# Fitting a helical minibinder to a DUF2384 domain-containing protein

A leucine sits among glycines at the tail of the target chain, offering a large hydrophobic side chain on a stretch of loop. It belongs to a largely helical site on a DUF2384 domain-containing protein from a Nanoarchaeota archaeon.

The target sequence, possibly one domain of the protein: MDKNYSLENVYTVAGESLSKVLDAYFHKDKEALVTWFYDSNNKALGKSPHDFCQEGHQYNLECILIDLITGNLGL

The starting binder, 71 residues long: SSRTIRRIIREIIRAAIDNDPDAVVRLFRELVRYVGAGSRRARRALRRLLAFLRGRISPEVIEALRSIVDQ

The two are predicted to dock like this:
């Protein structure tokens, strides 16, 4: 497997829907997004966001980010 | 339901990224209708969403959204 930590790979792994939320969440700070996406020390997920998405949990990650943005509005 | 609330918020974020301010306002009004304008918890969450959007959309649109919350 490629060890490409590029923004393009982030969008490929995350998929279109999650990618839009990621761009919004990081305010287009692409270096922060890439750093975060591959950081295995993410305590909320217990693994890197990359691995979380590779396991097919893009939708769940999207929901987590939306809840963080709104402080769990409606929960 | 929280599923409906999350869907509307996701659509608002997408509309903001796509520079569709009419959709942002329309969807935000729908969101306020679902969460209830009288709840202090809902108002706080809506203000957090507004703060998030401030860097994404024009100040004029932000003011329109703020007035919806204050109604």
């Amino acid at each position: 497997m490629d060890k490409n930590y590029s923004l393009e790979n982030v969008y490929t792994v995350a998929g279109e829907s999650l990618s839009k939320v990621l761009d919004a969440y990081f305010h287009k700070d692409k270096e922060a997004l890439v750093t975060w996406f591959y950081d295995s020390n993410n305590k909320a997920l217990g693994k890197s966001p990359h691995d979380f998405c590779q396991e097919g949990h893009q939708y769940n990650l999207e929901c987590i980010l939306i809840d963080l943005i709104t402080g769990n509005l409606g929960l | 339901s929280s599923r409906t609330i999350r869907r509307i918020i996701r659509e608002i974020i997408r509309a903001a990224i796509d520079n569709d301010p009419d959709a942002v306002v329309r969807l935000f009004r729908e969101l306020v209708r679902y969460v209830g304008a009288g709840s202090r918890r809902a108002r706080r969450a809506l203000r957090r969403l507004l703060a998030f959007l401030r860097g994404r959309i024009s100040p004029e649109v932000i003011e329109a959204l703020r007035s919806i919350v204050d109604q």

That leucine is the target's Leu73. Along the target's helices, Ala24, Tyr25, Ile66, Ile69 and Thr70 form a mostly nonpolar surface, accompanied by the charges of Lys20, Glu62 and Asp67. The binder meets the site chiefly with helices 1 and 3.

All structures and effects on binding described here are computed predictions, not measurements. Each candidate is made by mutating the incumbent, the best binder so far, and is judged against it.

## p.Asp18Asn

Asp18, in binder helix 1, forms a salt bridge with target Lys20. Under p.Asp18Asn, predicted binding is roughly preserved, and the incumbent stays.

The neutral amide only grazes Lys20, and the pose shifts: binder Arg10 takes over from Arg6 in pairing with target Asp67. This rearrangement may offset the lost attraction.

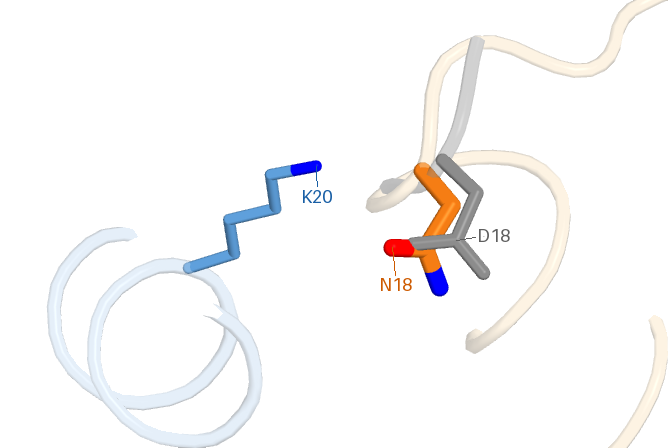
p.Asp18Asn beside target Lys20, with the old binder laid onto the new pose, the old side chain in gray, the new in orange and the target residue in blue. Throughout, dashed lines are the polar contacts of just the one model drawn; some don't hold up in repeat predictions, and the text doesn't count them.

## p.Val35Thr/p.Arg48Met/p.Leu49Lys

Val35 in helix 2 touches target Leu73. In helix 3, Arg48 lies against target Thr70 and Gly71, and Leu49 against Thr70. Under these mutations, the interface is predicted to become weaker.

No reliable pose emerges. A lysine in a nonpolar packing position could be costly, but its effect cannot be separated from the others.

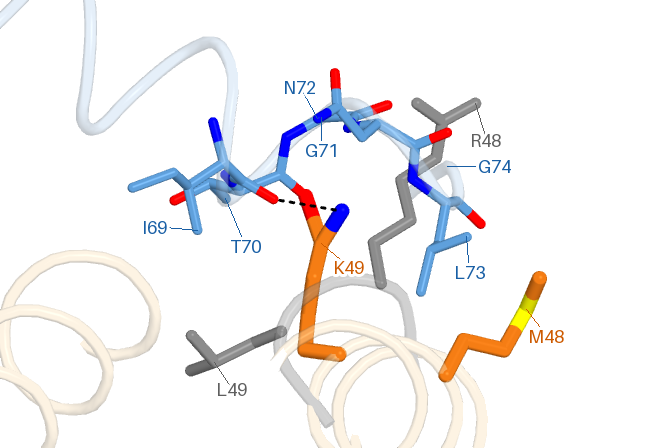
p.Leu49Lys and p.Arg48Met with the target stretch from Ile69 to Gly74.

## p.Ile17Ala/p.Arg41Ile/p.Leu49Tyr

Ile17 in helix 1 rests on target Lys20 and Ala24. In helix 3, Arg41 brushes target Leu75 and Leu49 meets target Thr70. If we introduce these mutations, we expect looser binding.

The candidate cannot be placed with confidence. Alanine may leave a gap, or tyrosine may crowd its neighbors.

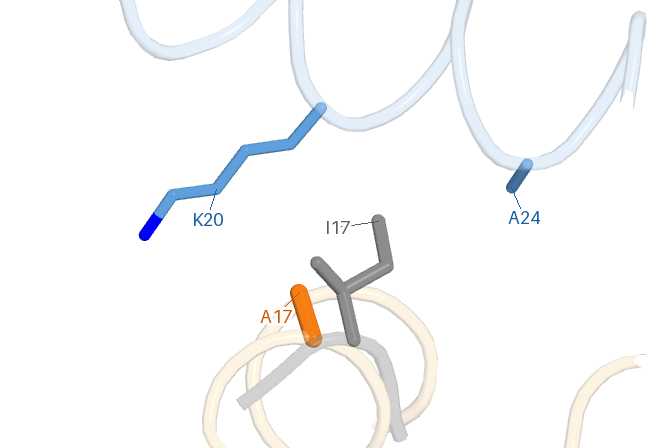
p.Ile17Ala opposite target Lys20 and Ala24.

## p.Ile13Leu/p.Ala45Tyr/p.Phe52His

Ile13 in helix 1 skims target Lys20, Ala24 and Ile69. In helix 3, Ala45 touches target Leu73, while Phe52 covers target Ala24, Tyr25 and Ile69. Modelled target engagement is reduced relative to the incumbent.

The pose is uncertain. A polar histidine plausibly suits the hydrophobic patch less well than phenylalanine, though the other mutations may contribute.

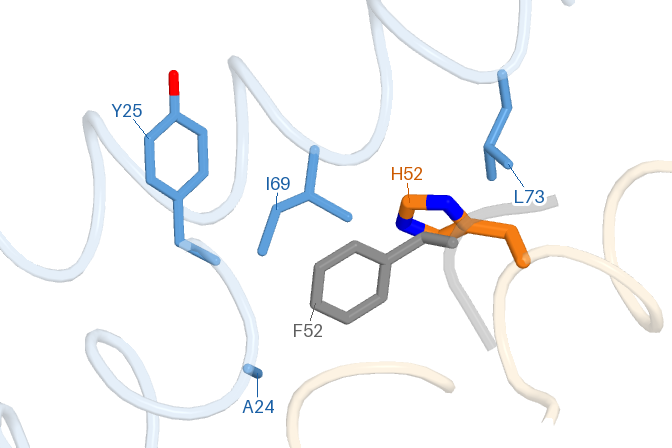
p.Phe52His with target Ala24, Tyr25, Ile69 and Leu73.

## p.Arg6Phe/p.Leu49Glu/p.Phe52Lys

Arg6 in helix 1 leans on target Cys63 and forms a salt bridge with target Asp67. Leu49 meets target Thr70, and Phe52 the patch around target Tyr25. This candidate shows a loss in computed affinity.

No dependable arrangement is found. Removing a charge pair while putting charges into nonpolar contacts probably mismatches the surface in several places.

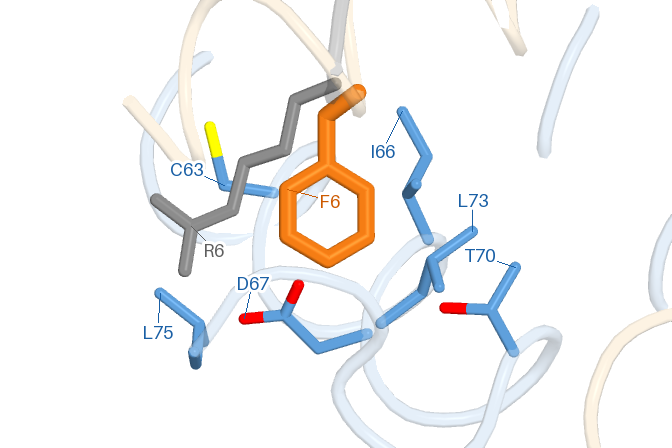
p.Arg6Phe laid onto the earlier design's pose, near target Cys63, Ile66 and Asp67.

## p.Arg6Ser/p.Ala42Ser/p.Phe52Met

Arg6 pairs with target Asp67, Ala42 in helix 3 just reaches target Leu73, and Phe52 occupies the target's Tyr25 patch. These mutations make the binder inferior to the incumbent in predicted binding.

The new contacts cannot be assigned. Serine cannot form the salt bridge and methionine lacks a flat ring, and either difference could matter.

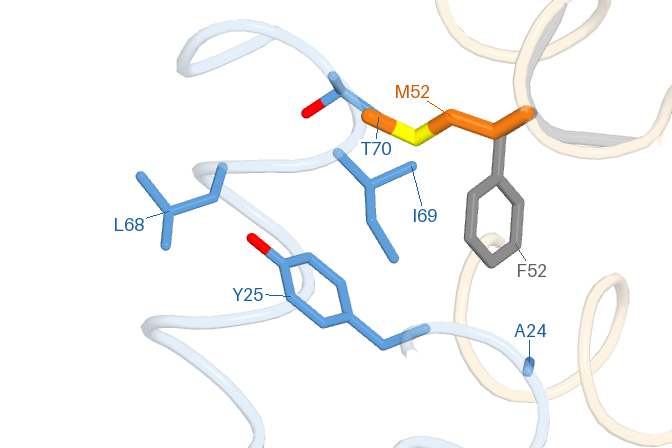
p.Phe52Met laid onto the earlier design's pose, near target Ala24, Tyr25 and Ile69.

## p.Phe52Leu

Phe52, seated against target Ala24, Tyr25 and Ile69, now changes alone. Under p.Phe52Leu, predicted binding is impaired.

This mutation is enough to leave the pose unresolved. Because leucine is also hydrophobic, the ring's size or shape seems to count.

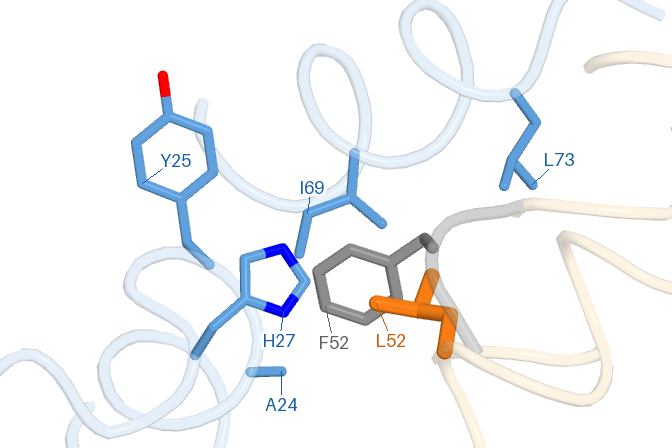
p.Phe52Leu with target Ala24, Tyr25, His27 and Ile69.

## p.Arg14Pro/p.Leu31Met/p.Arg41Leu

Arg14 in helix 1 lies along target Lys20, Leu31 in helix 2 meets target Leu73, and Arg41 grazes target Leu75. Under these mutations, the interface is expected to weaken, so the starting design remains the incumbent.

The binder finds no well-defined placement. Proline lacks a backbone amide hydrogen and may distort helix 1, although it is not tested alone.

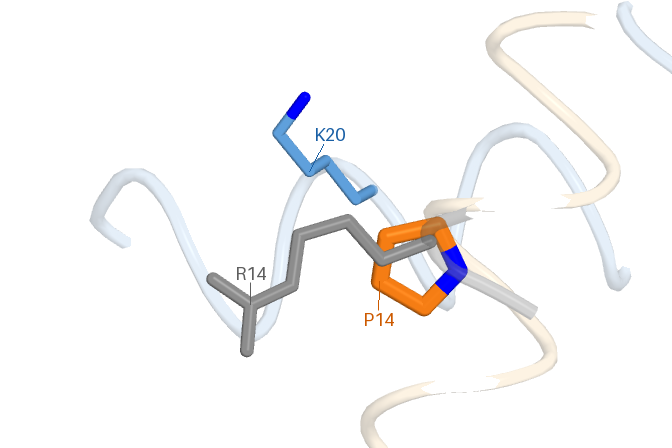
p.Arg14Pro laid onto the earlier design's pose, beside target Lys20.

## p.Leu27His/p.Ala51Asp

Neither Leu27 in binder helix 2 nor Ala51 in helix 3 has a lasting contact with the target. If we introduce both mutations, we expect tighter binding, and the candidate becomes the incumbent.

The new residues make no lasting contact either. Binder Arg6 gains packing against target Ile66, while binder Ile17 loses it against target Lys20. The contacts do not explain the gain, which may be indirect.

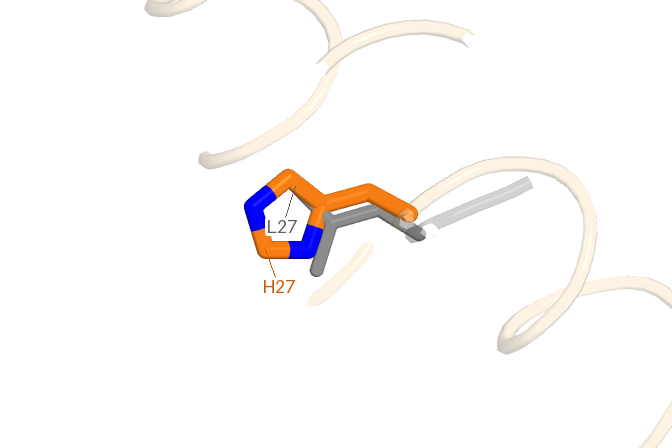
p.Leu27His, with no target residue close enough to be drawn.

## p.Arg14Ala

Binder Arg14 rests against target Lys20, bringing two positively charged side chains together. With p.Arg14Ala, modelled target engagement improves, and the mutation is carried forward.

Alanine only brushes Lys20, and some other contacts lapse, including that of binder Val35 with target Leu73. Relief of charge repulsion is a plausible reason for the gain. Alanine also suits a helix, unlike the proline tried earlier.

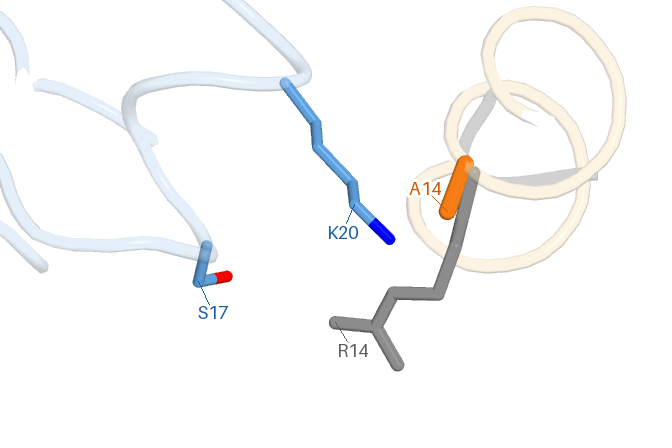
p.Arg14Ala with target Ser17 and Lys20.

## p.Ile17Val/p.Pro21Ala/p.Ala45Leu

Ile17 now contacts target Asp23 and Ala24, Pro21 in helix 2 has no consistent target partner, and Ala45 touches target Leu73. The candidate shows a gain in computed affinity and becomes the incumbent.

Binder Val17 keeps the contact with Ala24, Ala21 stays out of the interface, and Leu45 just reaches target Thr70. These sparser contacts do not account for the gain, and no single mutation can be credited.

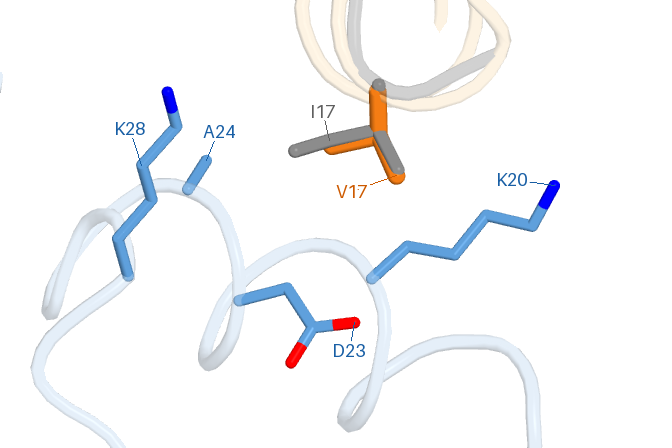
p.Ile17Val with target Lys20, Asp23, Ala24 and Lys28.

## p.Leu50Ile

Leu50, in binder helix 3, makes no persistent contact with the target. In predicted binding, p.Leu50Ile leaves the binder about on par with the incumbent, and it is not kept.

Isoleucine likewise has no target partner, which may explain the tolerance. Binder Arg41 gains a hydrogen bond to the backbone of target Gly74, without evident benefit.

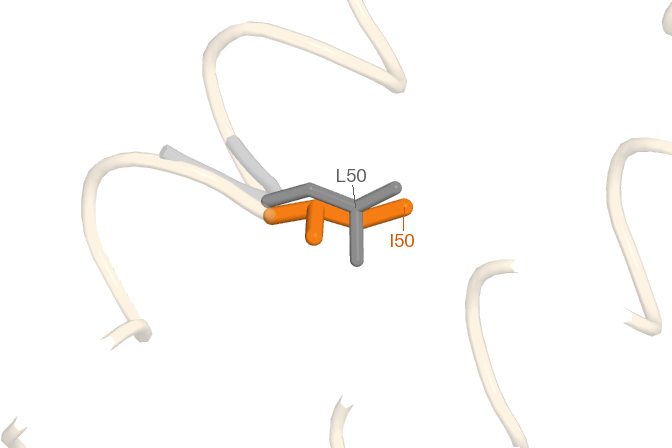
p.Leu50Ile, with no target residue near enough to appear.

## p.Ser2Leu/p.Gly55Asp/p.Ile62Ala

In the incumbent, Ser2 in helix 1 and Ile62 in helix 4 lack regular target contacts, while the loop residue Gly55 skims target His27. Under these mutations, predicted binding is improved, and all three are carried forward.

Leu2 settles against target Leu73, joined by binder Ile5 and Leu45. Asp55 makes a backbone hydrogen bond to His27, and binder Arg56 gains packing on target Ala24. Both the hydrophobic cluster and the loop contacts may help, but their shares are unknown.

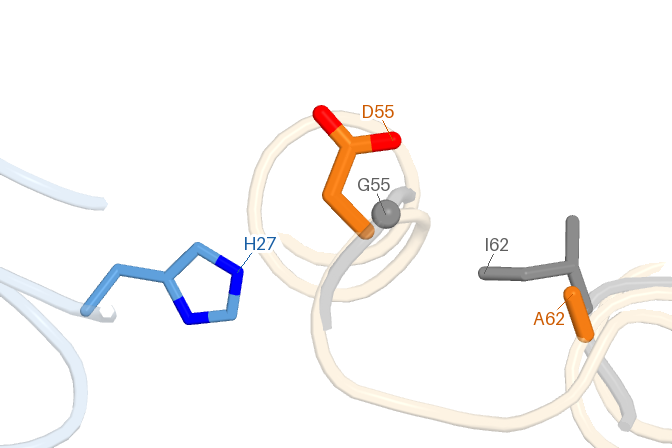
p.Gly55Asp and p.Ile62Ala, with target His27.

## p.Arg3Tyr/p.Ala14Ser/p.Val17Ala

Along helix 1 of this incumbent, Arg3 grazes target Tyr59, Ala14 rests on target Lys20, and Val17 spans target Lys20, Asp23 and Ala24. Under these mutations, the interface is predicted to become much weaker.

Tyr3 lies against Tyr59 and Ser14 hydrogen-bonds to Lys20, but Ala17 loses its hold on the target. Binder Leu2, Ile5 and Leu45 all lose their packing on target Leu73. The new contacts apparently cannot replace the lost nonpolar ones.

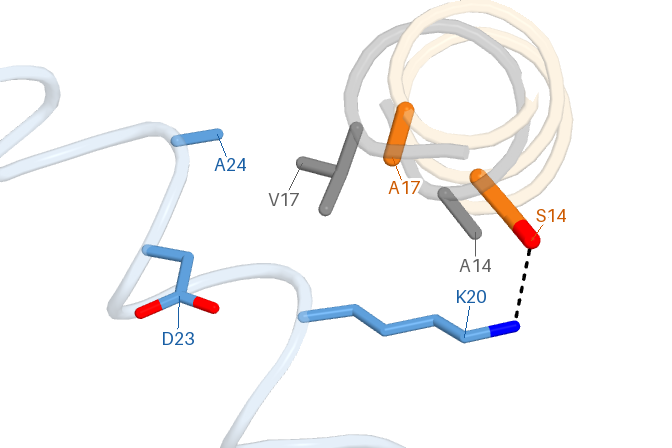
p.Val17Ala and p.Ala14Ser with target Lys20, Asp23 and Ala24.

## p.Phe52Leu on the current incumbent

Phe52 still covers target Ala24, Tyr25 and Ile69. If we introduce p.Phe52Leu in this background, we expect looser binding.

This time leucine reaches the same three residues, and binder Arg48 adds hydrogen bonds to the target backbone. Yet binder Ala14 loses its packing on Lys20, and Val17 on Asp23 and Ala24. The ring may help seat the binder so that helix 1 also fits.

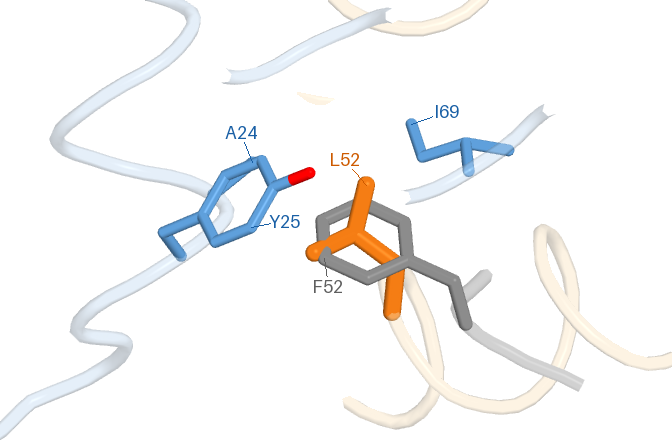
p.Phe52Leu with target Ala24, Tyr25 and Ile69.

## p.Val17Ala

Val17, lying across target Lys20, Asp23 and Ala24, is now mutated by itself. Modelled target engagement is greatly reduced relative to the incumbent.

Alanine keeps none of these contacts, and the losses spread: binder Leu2, Ala14 and Arg41 give up packing on target Leu73, Lys20 and Leu75, respectively. Valine's two methyl groups appear to anchor helix 1. Their removal could also explain much of the large loss under p.Arg3Tyr/p.Ala14Ser/p.Val17Ala.

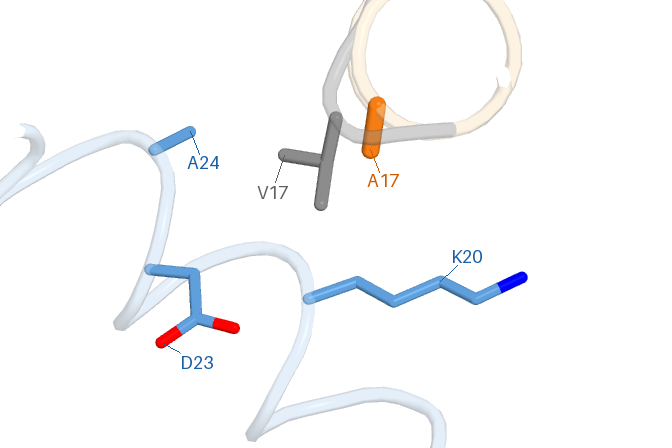
p.Val17Ala opposite target Lys20, Asp23 and Ala24.

## p.Leu45Phe/p.Asp55Ile

Leu45 in helix 3 meets target Leu73, and Asp55 in the loop has a backbone hydrogen bond to target His27. This candidate shows a loss in computed affinity, and the incumbent stays.

Phe45 contacts both Thr70 and Leu73 of the target, while Ile55 merely brushes His27. Binder Ala14 and Val17 lose packing on target Lys20, and Arg48 loses its hydrogen bond to target Gly71. The ring's bulk, the altered loop or both may be responsible.

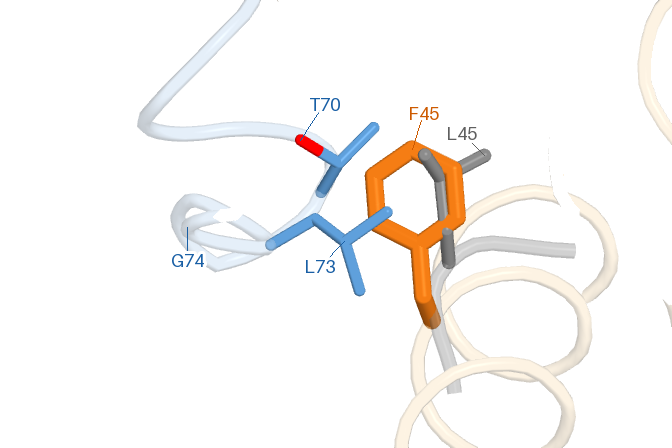
p.Leu45Phe with target Thr70, Leu73 and Gly74.

## The final binder and what the target wants

The overall best design carries p.Ser2Leu/p.Arg14Ala/p.Ile17Val/p.Pro21Ala/p.Leu27His/p.Ala45Leu/p.Ala51Asp/p.Gly55Asp/p.Ile62Ala. Its predicted binding is far better than that of the starting binder, and its interface is modelled with confidence.

The final sequence: SLRTIRRIIREIIAAAVDNDADAVVRHFRELVRYVGAGSRRARRLLRRLLDFLRDRISPEVAEALRSIVDQ

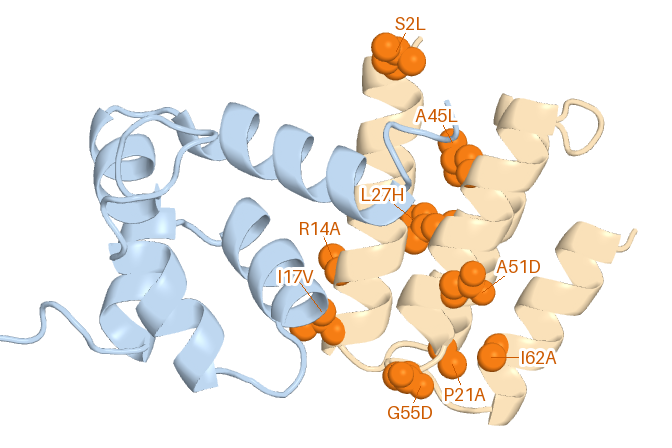
The final complex, with the target in pale blue, the binder in pale orange and the side chains that differ from the start as orange spheres.

The predictions most clearly favor two nonpolar anchors around target Ala24. Binder position 52 prefers phenylalanine, which also meets target Tyr25 and Ile69. Position 17 suits a branched side chain such as valine, beside target Lys20 and Asp23. Nearby, alanine is favored over arginine at position 14, whereas the salt bridge from binder Asp18 appears dispensable, at least in the starting design.

Other preferences rest on combined mutations and are less certain. The favored design surrounds target Leu73 with aliphatic side chains at positions 2, 5 and 45, pairs Arg6 with target Asp67, and sets Arg48 against target Thr70 and Gly71. Its loop residues Asp55 and Arg56 supply hydrogen bonds around target Ala24, Tyr25 and His27.

The predictions argue against shrinking position 17 to alanine or giving up the phenylalanine at 52 and, more tentatively, against proline within helix 1 or a charge at 49. They also disfavor gaining contacts elsewhere at the expense of helix 1's fit against target Lys20, Asp23 and Ala24.